The target is an EAL domain-containing protein from Vibrio.

Target sequence: AIGQQILLQACRDTYQAIQSNQWPSDFQLHVNISVNQLSCPDFVDTVTNVLDITKLPASNLTLEITESRIIDSAPTTLENMTKLRDMGIGIAIDDFGTGYSSLGYLHSLPFTCLKIDRTFINQLTKENLDSSVVAAVINITAGLKTNVVAEGVEDSTQAQLLRSLGCHQVQGFYYSRPIPLDEWPTHLVNMK

Starting binder: MRRPLRARVRIPLSELSRLFREAAEFSREVRPGAPPSFYIDLDDDDENGEIDVEIEFLLRVDAQ

Predicted structure:
Amino acid sequence: AIGQQILLQACRDTYQAIQSNQWPSDFQLHVNISVNQLSCPDFVDTVTNVLDITKLPASNLTLEITESRIIDSAPTTLENMTKLRDMGIGIAIDDFGTGYSSLGYLHSLPFTCLKIDRTFINQLTKENLDSSVVAAVINITAGLKTNVVAEGVEDSTQAQLLRSLGCHQVQGFYYSRPIPLDEWPTHLVNMK
Amino acid sequence: MRRPLRARVRIPLSELSRLFREAAEFSREVRPGAPPSFYIDLDDDDENGEIDVEIEFLLRVDAQ
Repeated sequence: AIGQQILLQACRDTYQAIQSNQWPSDFQLHVNISVNQLSCPDFVDTVTNVLDITKLPASNLTLEITESRIIDSAPTTLENMTKLRDMGIGIAIDDFGTGYSSLGYLHSLPFTCLKIDRTFINQLTKENLDSSVVAAVINITAGLKTNVVAEGVEDSTQAQLLRSLGCHQVQGFYYSRPIPLDEWPTHLVNMK
Repeated sequence: MRRPLRARVRIPLSELSRLFREAAEFSREVRPGAPPSFYIDLDDDDENGEIDVEIEFLLRVDAQ
């Protein structure tokens, strides 16, 4: 119930922000979900209903799932992922490479985007670039015609190396631990 | 040059639209045309009705 309320509010606010030109029409709302939520038989219907009520296009929503949990999941998890992807919803697999999953396994997963964990990005150098796990992942996602995002990119050298491999989407490092709302304006000034 | 920065803000669910607005205003100030990315957890619920929202800003980098 509370997760449905969160999704409804987030989708509603996102649609309103797009409609008021606060954000562009291709803006992506990212929602982290658990395998337990995804494996629920009614999850696809829940998401569908939220998108219908809020009018948010499926193409503006991406659901993010941790890779290690998918491997041990029930068959309904993959079925639900496929249904959601076929609706146009983004499916991102997070923290890839932190478990014992094999690159061959990726072919069986109905994802639209793969996120490479920061520990692999931190190890990346000019010297190991072409032989790295990062290069292998980028090549596989290109072959599958899916997107790839690198996490924990801290400097322009890392970004350039990733760009040379064909990875154009990166995520930065955390500014701090979670910030209470009443402290948020102060932290915005400090981020400048 | 500056790098993308991610921040987590703990908010009541009712304040999400405020957070969207403040982040959009900040993003326009520091990088027009590059809105922040938002990440929320569906099961990151606590007893106080608050959620963590992750926001990623693209701070200005060199003209590349």

All structures and binding changes here were computed rather than measured, and reflect how a structure prediction model judged each variant's interface.

## Variant 1: positions 20, 36 and 38

The edits were F to L at position 20, P to G at position 36 and F to L at position 38, and the binder was predicted to be far tighter than the starting design. On the binder's helix, F20 had touched target D13, T14 and W23. L20 kept D13, reached A17 and F27, and made a backbone hydrogen bond to W23.

In the binder's second strand, G36 and L38 both gained backbone hydrogen bonds with target Q28. Proline lacks a backbone NH, so removing it plausibly extended the strand pairing, while the leucines may have fitted more closely than the rings. No edit was isolated, and all three were carried forward as the parent.

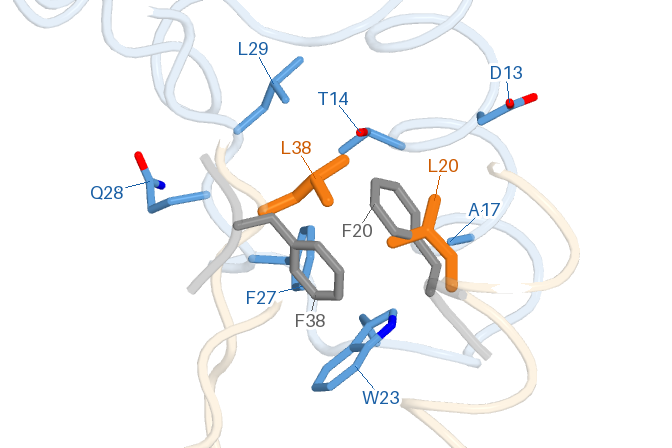
F to L at positions 20 and 38 near target D13, A17, W23 and F27, with old side chains gray, new ones orange and target residues blue. Here and below, any dashes link polar atoms that lie close in one sampled model; the text goes by what most predictions agree on, which may be fewer bonds.

## Variant 2: positions 16 and 17

For L to I at position 16 with S to D at position 17, predicted affinity fell sharply from the parent's. Binder L16 had rested against target A10 and D13, and S17 had grazed D13, but the variant could not be placed reliably. A beta-branched residue may suit this helix poorly, and aspartate could repel target D13.

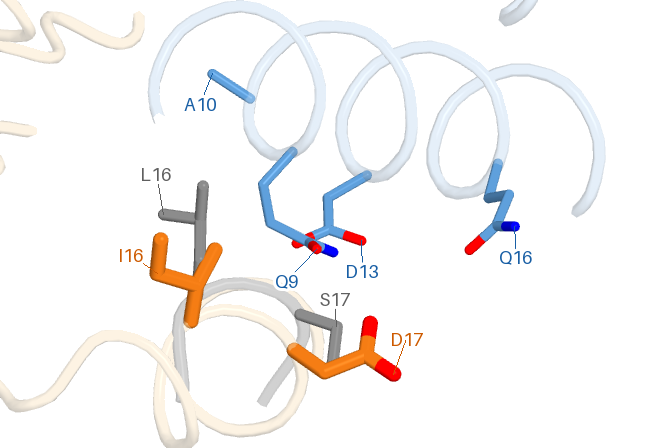
L to I at position 16 and S to D at position 17, laid onto the parent's pose near target A10 and D13.

## Variant 3: positions 7, 34 and 35

With A to F at position 7, A to W at position 34 and P to I at position 35, the modelled grip was much worse than the parent's. Binder F7 kept alanine's contact with target W184 and added L188, while the new loop residues found no stable partner. Binder L20 lost target A17 and F27, so the added bulk may have unsettled the helix.

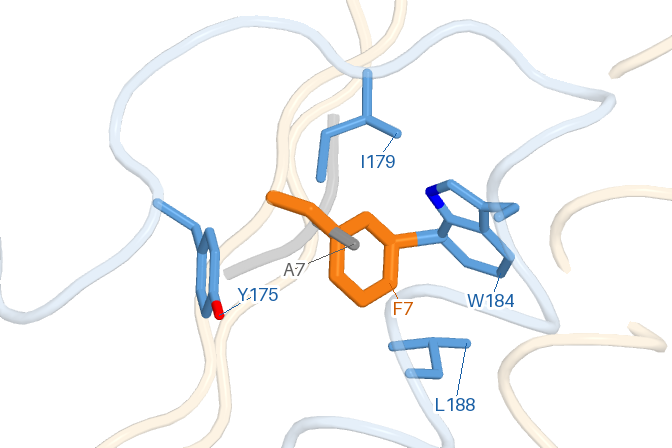
A to F at position 7, with target W184 and L188.

## Variant 4: positions 16 and 24

L to I at position 16 and A to V at position 24 gave a binder predicted to be far looser than the parent. It had no dependable pose. Binder A24 had sat against target Q22 and W23, where valine may not fit. The isoleucine was shared with variant 2, which made it a suspect too, although it was never tested alone.

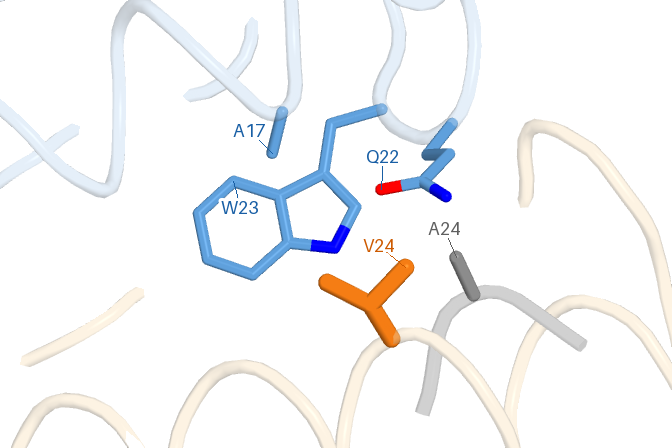
A to V at position 24, with target A17, Q22 and W23.

## Variant 5: positions 1, 4 and 30

For M to R at position 1, P to M at position 4 and V to L at position 30, computed affinity dropped far below the parent's. None of these positions had held a consistent contact. Now R1 met target Y174, M4 made a backbone hydrogen bond to target S176, and L30 brushed target L188. However, binder L16 lost target D13, and L20 lost target A17 and its bond to W23, suggesting that peripheral gains could not repay a disturbed helix.

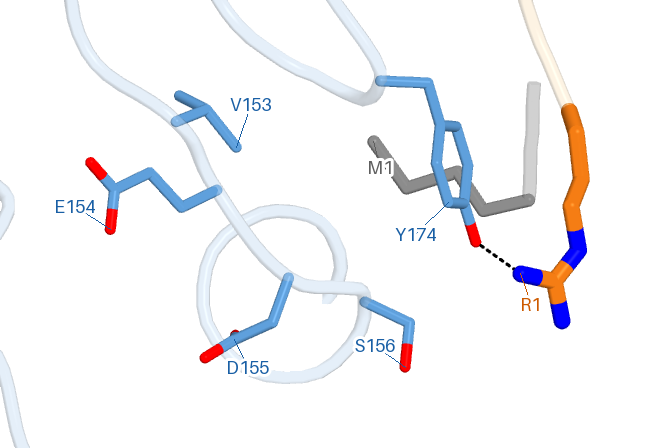
M to R at position 1, with target E154, D155 and Y174.

## Variant 6: positions 8, 30 and 42

With R to P at position 8, V to N at position 30 and L to Q at position 42, the binder was predicted to grip worse than the parent. Its loop residue L42 had nestled among target G3, I6, L7, V31 and I33 and paired with the backbone of N32. Q42 kept only I6, and the pose shifted. Binder P8 retained target P178 and N30 stayed unengaged, so a polar amide at a greasy pocket seemed the likeliest cause.

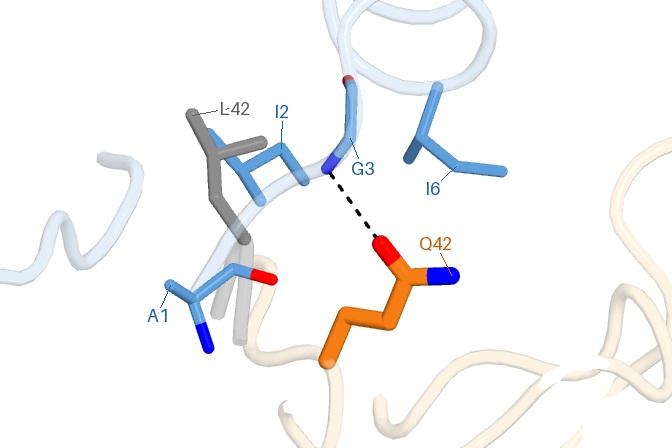
L to Q at position 42 near target G3 and I6, with the old binder laid onto the new pose.

## Variant 7: positions 40 and 51

I to K at position 40 and I to V at position 51 left the binder far looser than the parent in the prediction. No trustworthy pose emerged. Binder I40 had lain against target L29 and V31 while bonding to the backbone of H30 and N32, and I51 had touched target I6. Burying a charge in the paired strand probably cost more than trimming a methyl group.

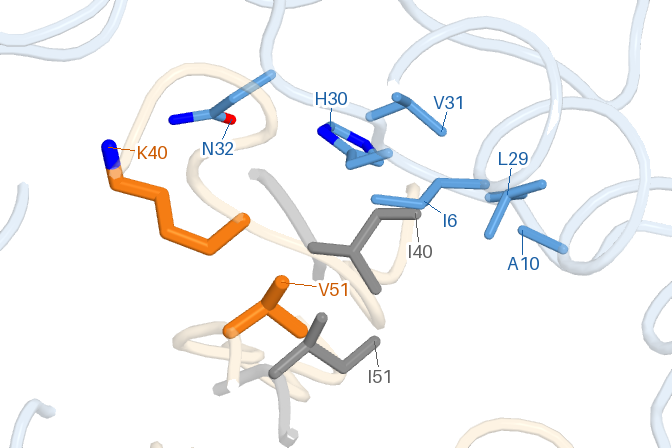
I to K at position 40 and I to V at position 51, with target I6, L29 and V31.

## Variant 8: positions 7, 43 and 55

For A to Y at position 7, D to H at position 43 and I to M at position 55, expected affinity fell steeply. In the parent, A7 had touched target W184, D43 had hydrogen bonded to target S34, and I55 had skimmed target W23 and W184. The variant's placement was too uncertain to read contacts from, though crowding by a ring at position 7 would also fit variant 3.

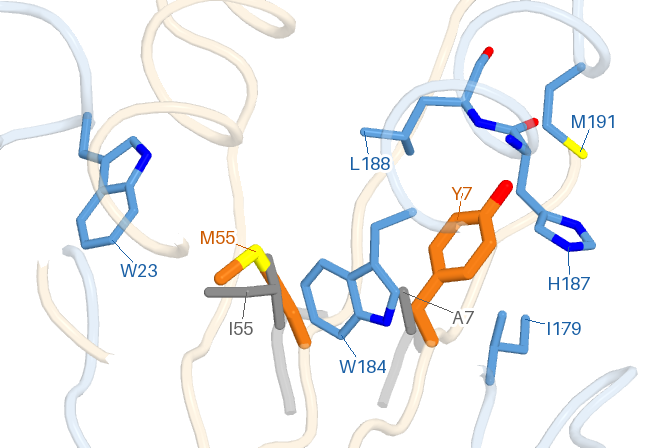
A to Y at position 7 and I to M at position 55, with target W23 and W184.

## Variant 9: positions 38 and 46

With L to F at position 38 and D to N at position 46, the predicted grip was far weaker than the parent's. Binder L38 had contacted target F27 and L29, and D46 had contacted target I2, but the variant found no convincing pose. This hinted that leucine mattered in variant 1. Still, the starting design had accommodated F38, and the loop edit could have contributed.

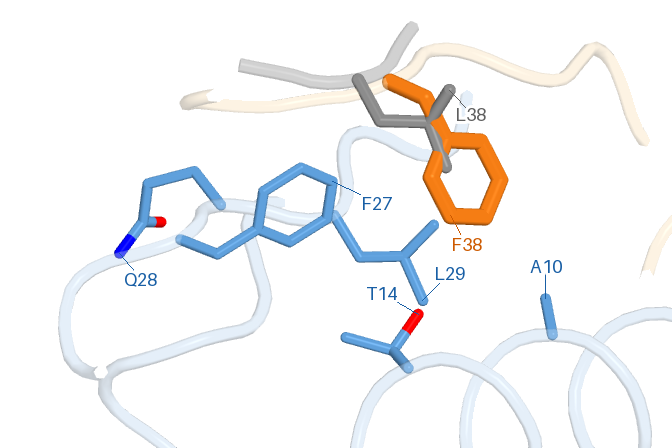
L to F at position 38, with target F27 and L29.

## Variant 10: positions 9 and 10

V to L at position 9 and R to Q at position 10 produced a binder modelled as looser than the parent. Neither first-strand position had engaged the target steadily. L9 now reached target L181, but binder I40 traded target V31 for A10, and L42 lost target L7. The new contact may have come at the expense of the fit around the second strand.

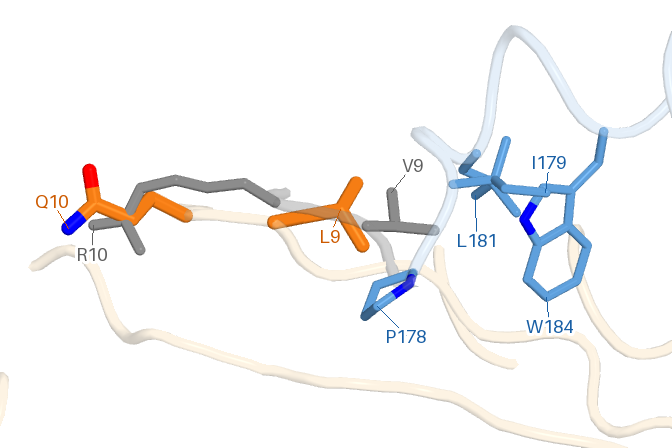
V to L at position 9 and R to Q at position 10, with target P178, I179 and L181.

## Variant 11: positions 4 and 8

For P to S at position 4 with R to P at position 8, predicted affinity rose above the parent's. Binder S4 lightly touched target Y175 and S176, where proline had held no lasting contact, and P8 lay against target P178 as arginine had. These small changes did not clearly explain the gain. P8 may have stiffened the first strand, a benefit that the other edits in variant 6 could have masked. Both edits were kept in the new parent.

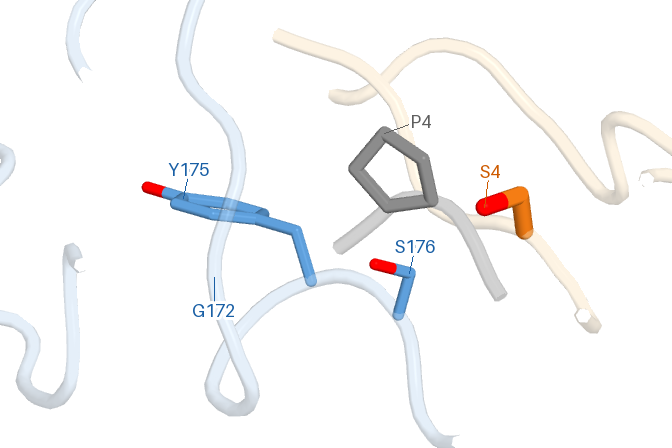
P to S at position 4, with target Y175 and S176.

## Variant 12: positions 27, 39 and 42

With S to H at position 27, Y to H at position 39 and L to Q at position 42, the computed grip was worse than the new parent's. The histidines preserved the old contacts with target W23 and H30, respectively. Binder Q42 again held only target I6 and gave up backbone bonds to N32 and Q37, which pointed to the vacated pocket.

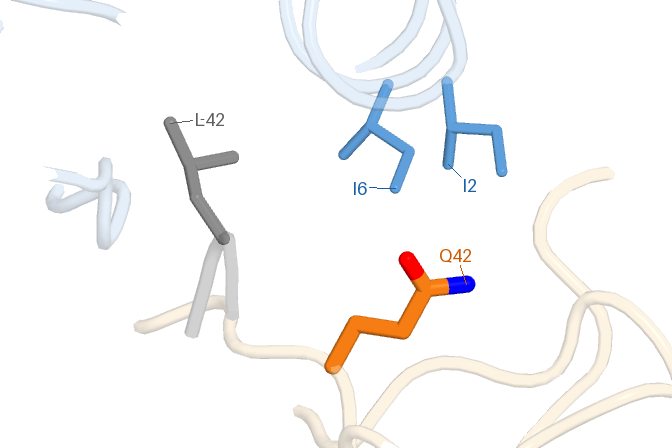
L to Q at position 42 near target I2 and I6, with the old binder laid onto the new pose.

## Variant 13: positions 16, 28 and 36

L to Y at position 16, R to Q at position 28 and G to I at position 36 gave a binder expected to be far looser than the parent. It could not be positioned with confidence. Tyrosine may have been too large beside target A10 and D13, and isoleucine may have hindered the pairing with target Q28. Binder R28 had only grazed target N21 and Q22, making it a weaker suspect.

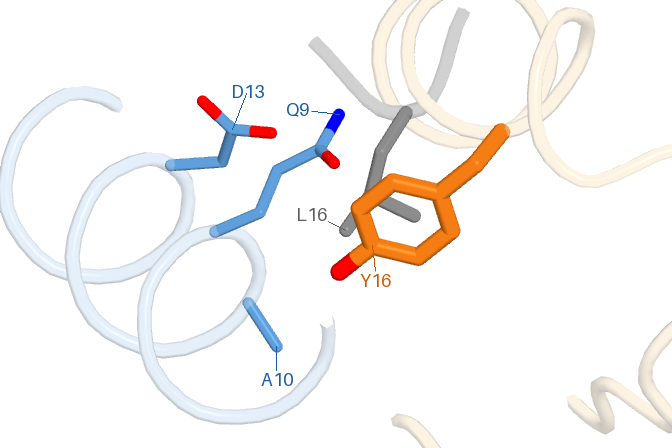
L to Y at position 16, with target Q9, A10 and D13.

## Variant 14: positions 17 and 39

For S to P at position 17 with Y to H at position 39, predicted affinity stayed about level. Binder P17 still touched target D13, though without serine's backbone hydrogen bond, and H39 lay against target H30 as tyrosine had. Both edits seemed tolerated, unless their effects cancelled, and the parent was retained.

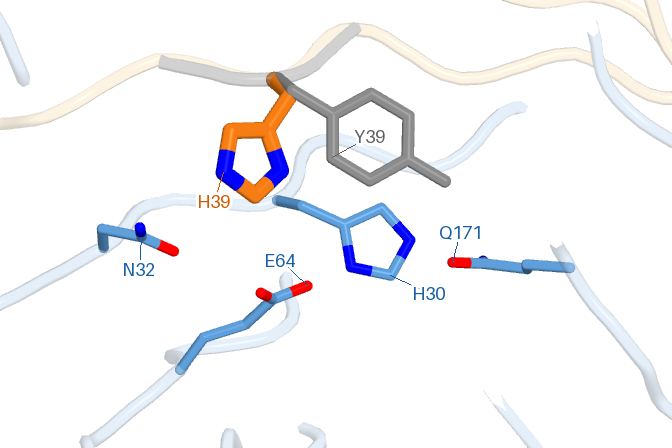
Y to H at position 39, with target H30, N32, E64 and Q171.

## Variant 15: positions 15, 27 and 39

With E to D at position 15, S to H at position 27 and Y to H at position 39, the binder was modelled to grip worse than the parent. Position 15 remained unengaged and both histidines kept the old contacts, but binder F57 lost target W23. Since H39 had seemed tolerated, H27 may have crowded that tryptophan, or aspartate may have weakened the helix.

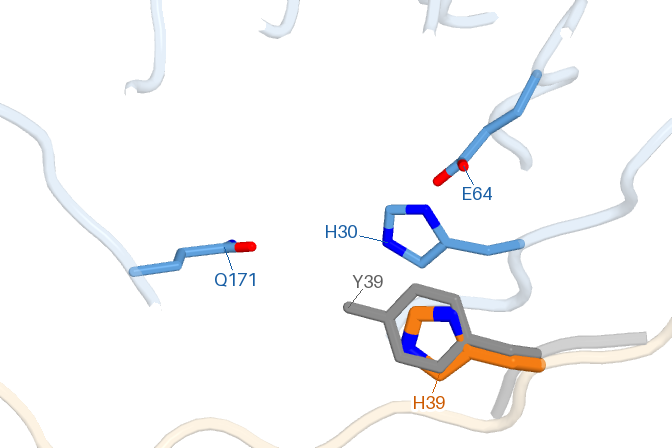
Y to H at position 39, with target H30, E64 and Q171.

## Variant 16: positions 34, 36 and 39

A to P at position 34, G to Q at position 36 and Y to K at position 39 made for much looser predicted binding than the parent's. Binder Q36 kept the backbone bond with target Q28. K39 stayed against target H30 and formed salt bridges with E64 and D94, but also approached the like-charged K115. Meanwhile, binder A24 and S27 lost target W23, and L20 traded target F27 for W23. The altered helix contacts may have outweighed the salt bridges.

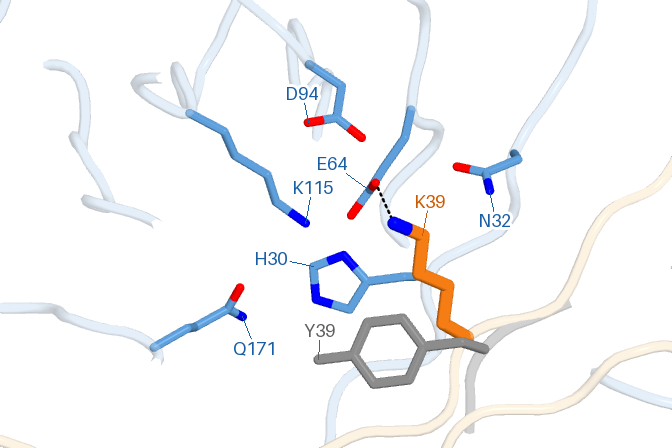
Y to K at position 39, with target H30, E64, D94 and K115.

## Variant 17: positions 39 and 42

For Y to H at position 39 with L to Q at position 42, computed affinity fell relative to the parent. Binder H39 kept target H30, while Q42 again retained only target I6, and I40 lost target V31. Given the level result with H39 in variant 14, this was the clearest sign that glutamine suited the hydrophobic pocket poorly.

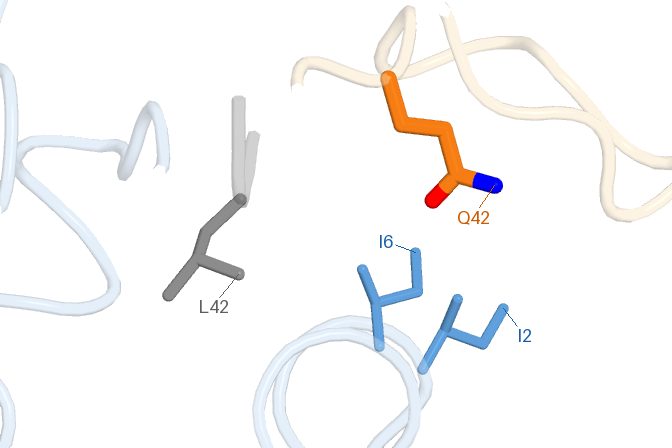
L to Q at position 42 beside target I2 and I6, with the old binder laid onto the new pose.

## Variant 18: positions 17, 35 and 42

With S to P at position 17, P to R at position 35 and L to S at position 42, the predicted grip was worse than the parent's. Binder P17 still touched target D13, and R35 brushed target D26 as proline had. S42 hydrogen bonded to the backbone of target N32 but lost all of leucine's nonpolar contacts, so serine was probably too small and polar for the pocket.

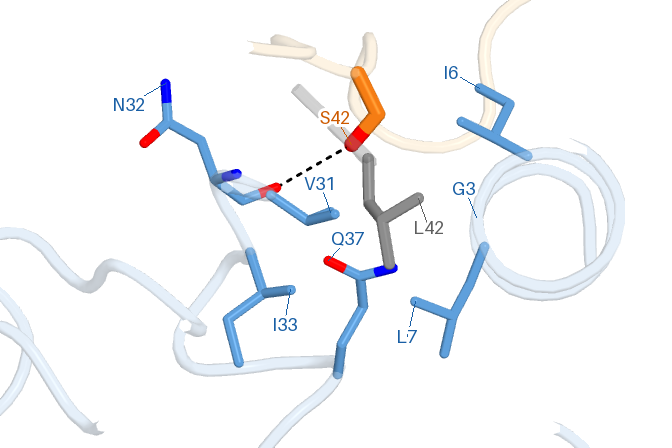
L to S at position 42, with target I6, L7, V31, N32 and I33.

## What the predictions favored

The best design was variant 11, which carried L20, G36 and L38 from variant 1 plus S4 and P8. It was predicted to bind far better than the starting design, with a confidently modelled interface.

Final binder: MRRSLRAPVRIPLSELSRLLREAAEFSREVRPGAPGSLYIDLDDDDENGEIDVEIEFLLRVDAQ

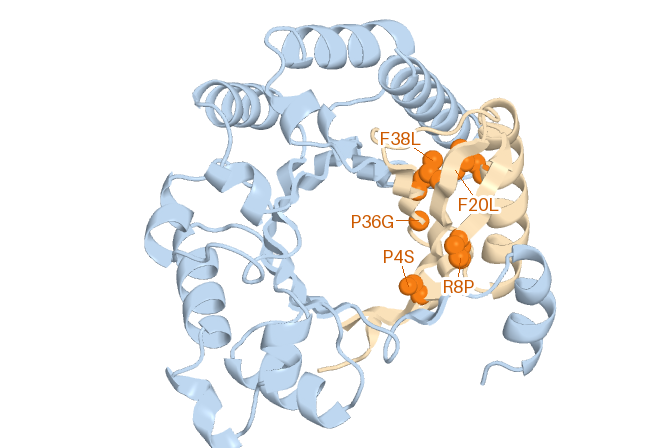
The whole final complex, with the target pale blue, the binder pale orange and side chains that differ from the start as orange spheres.

The predictions favored a binder strand paired with the backbone of target Q28, H30 and N32, with glycine at position 36, leucine at 38, a ring at 39 and a hydrophobic residue at 40. The best-supported preference was for leucine at position 42, filling the pocket around target I6, L7, V31 and I33.

On the binder's helix, they favored leucines at positions 16 and 20 and small residues at 24 and 27 beside target W23. The first strand did best with alanine at position 7 against target W184, along with serine at 4 and proline at 8.

Most of these preferences were inferred from combined edits. With that caveat, the predictions argued against polar residues at binder positions 40 and 42, large rings at 7, beta-branched or aromatic residues at 16, and new peripheral contacts or salt bridges that came at the cost of the helix's fit.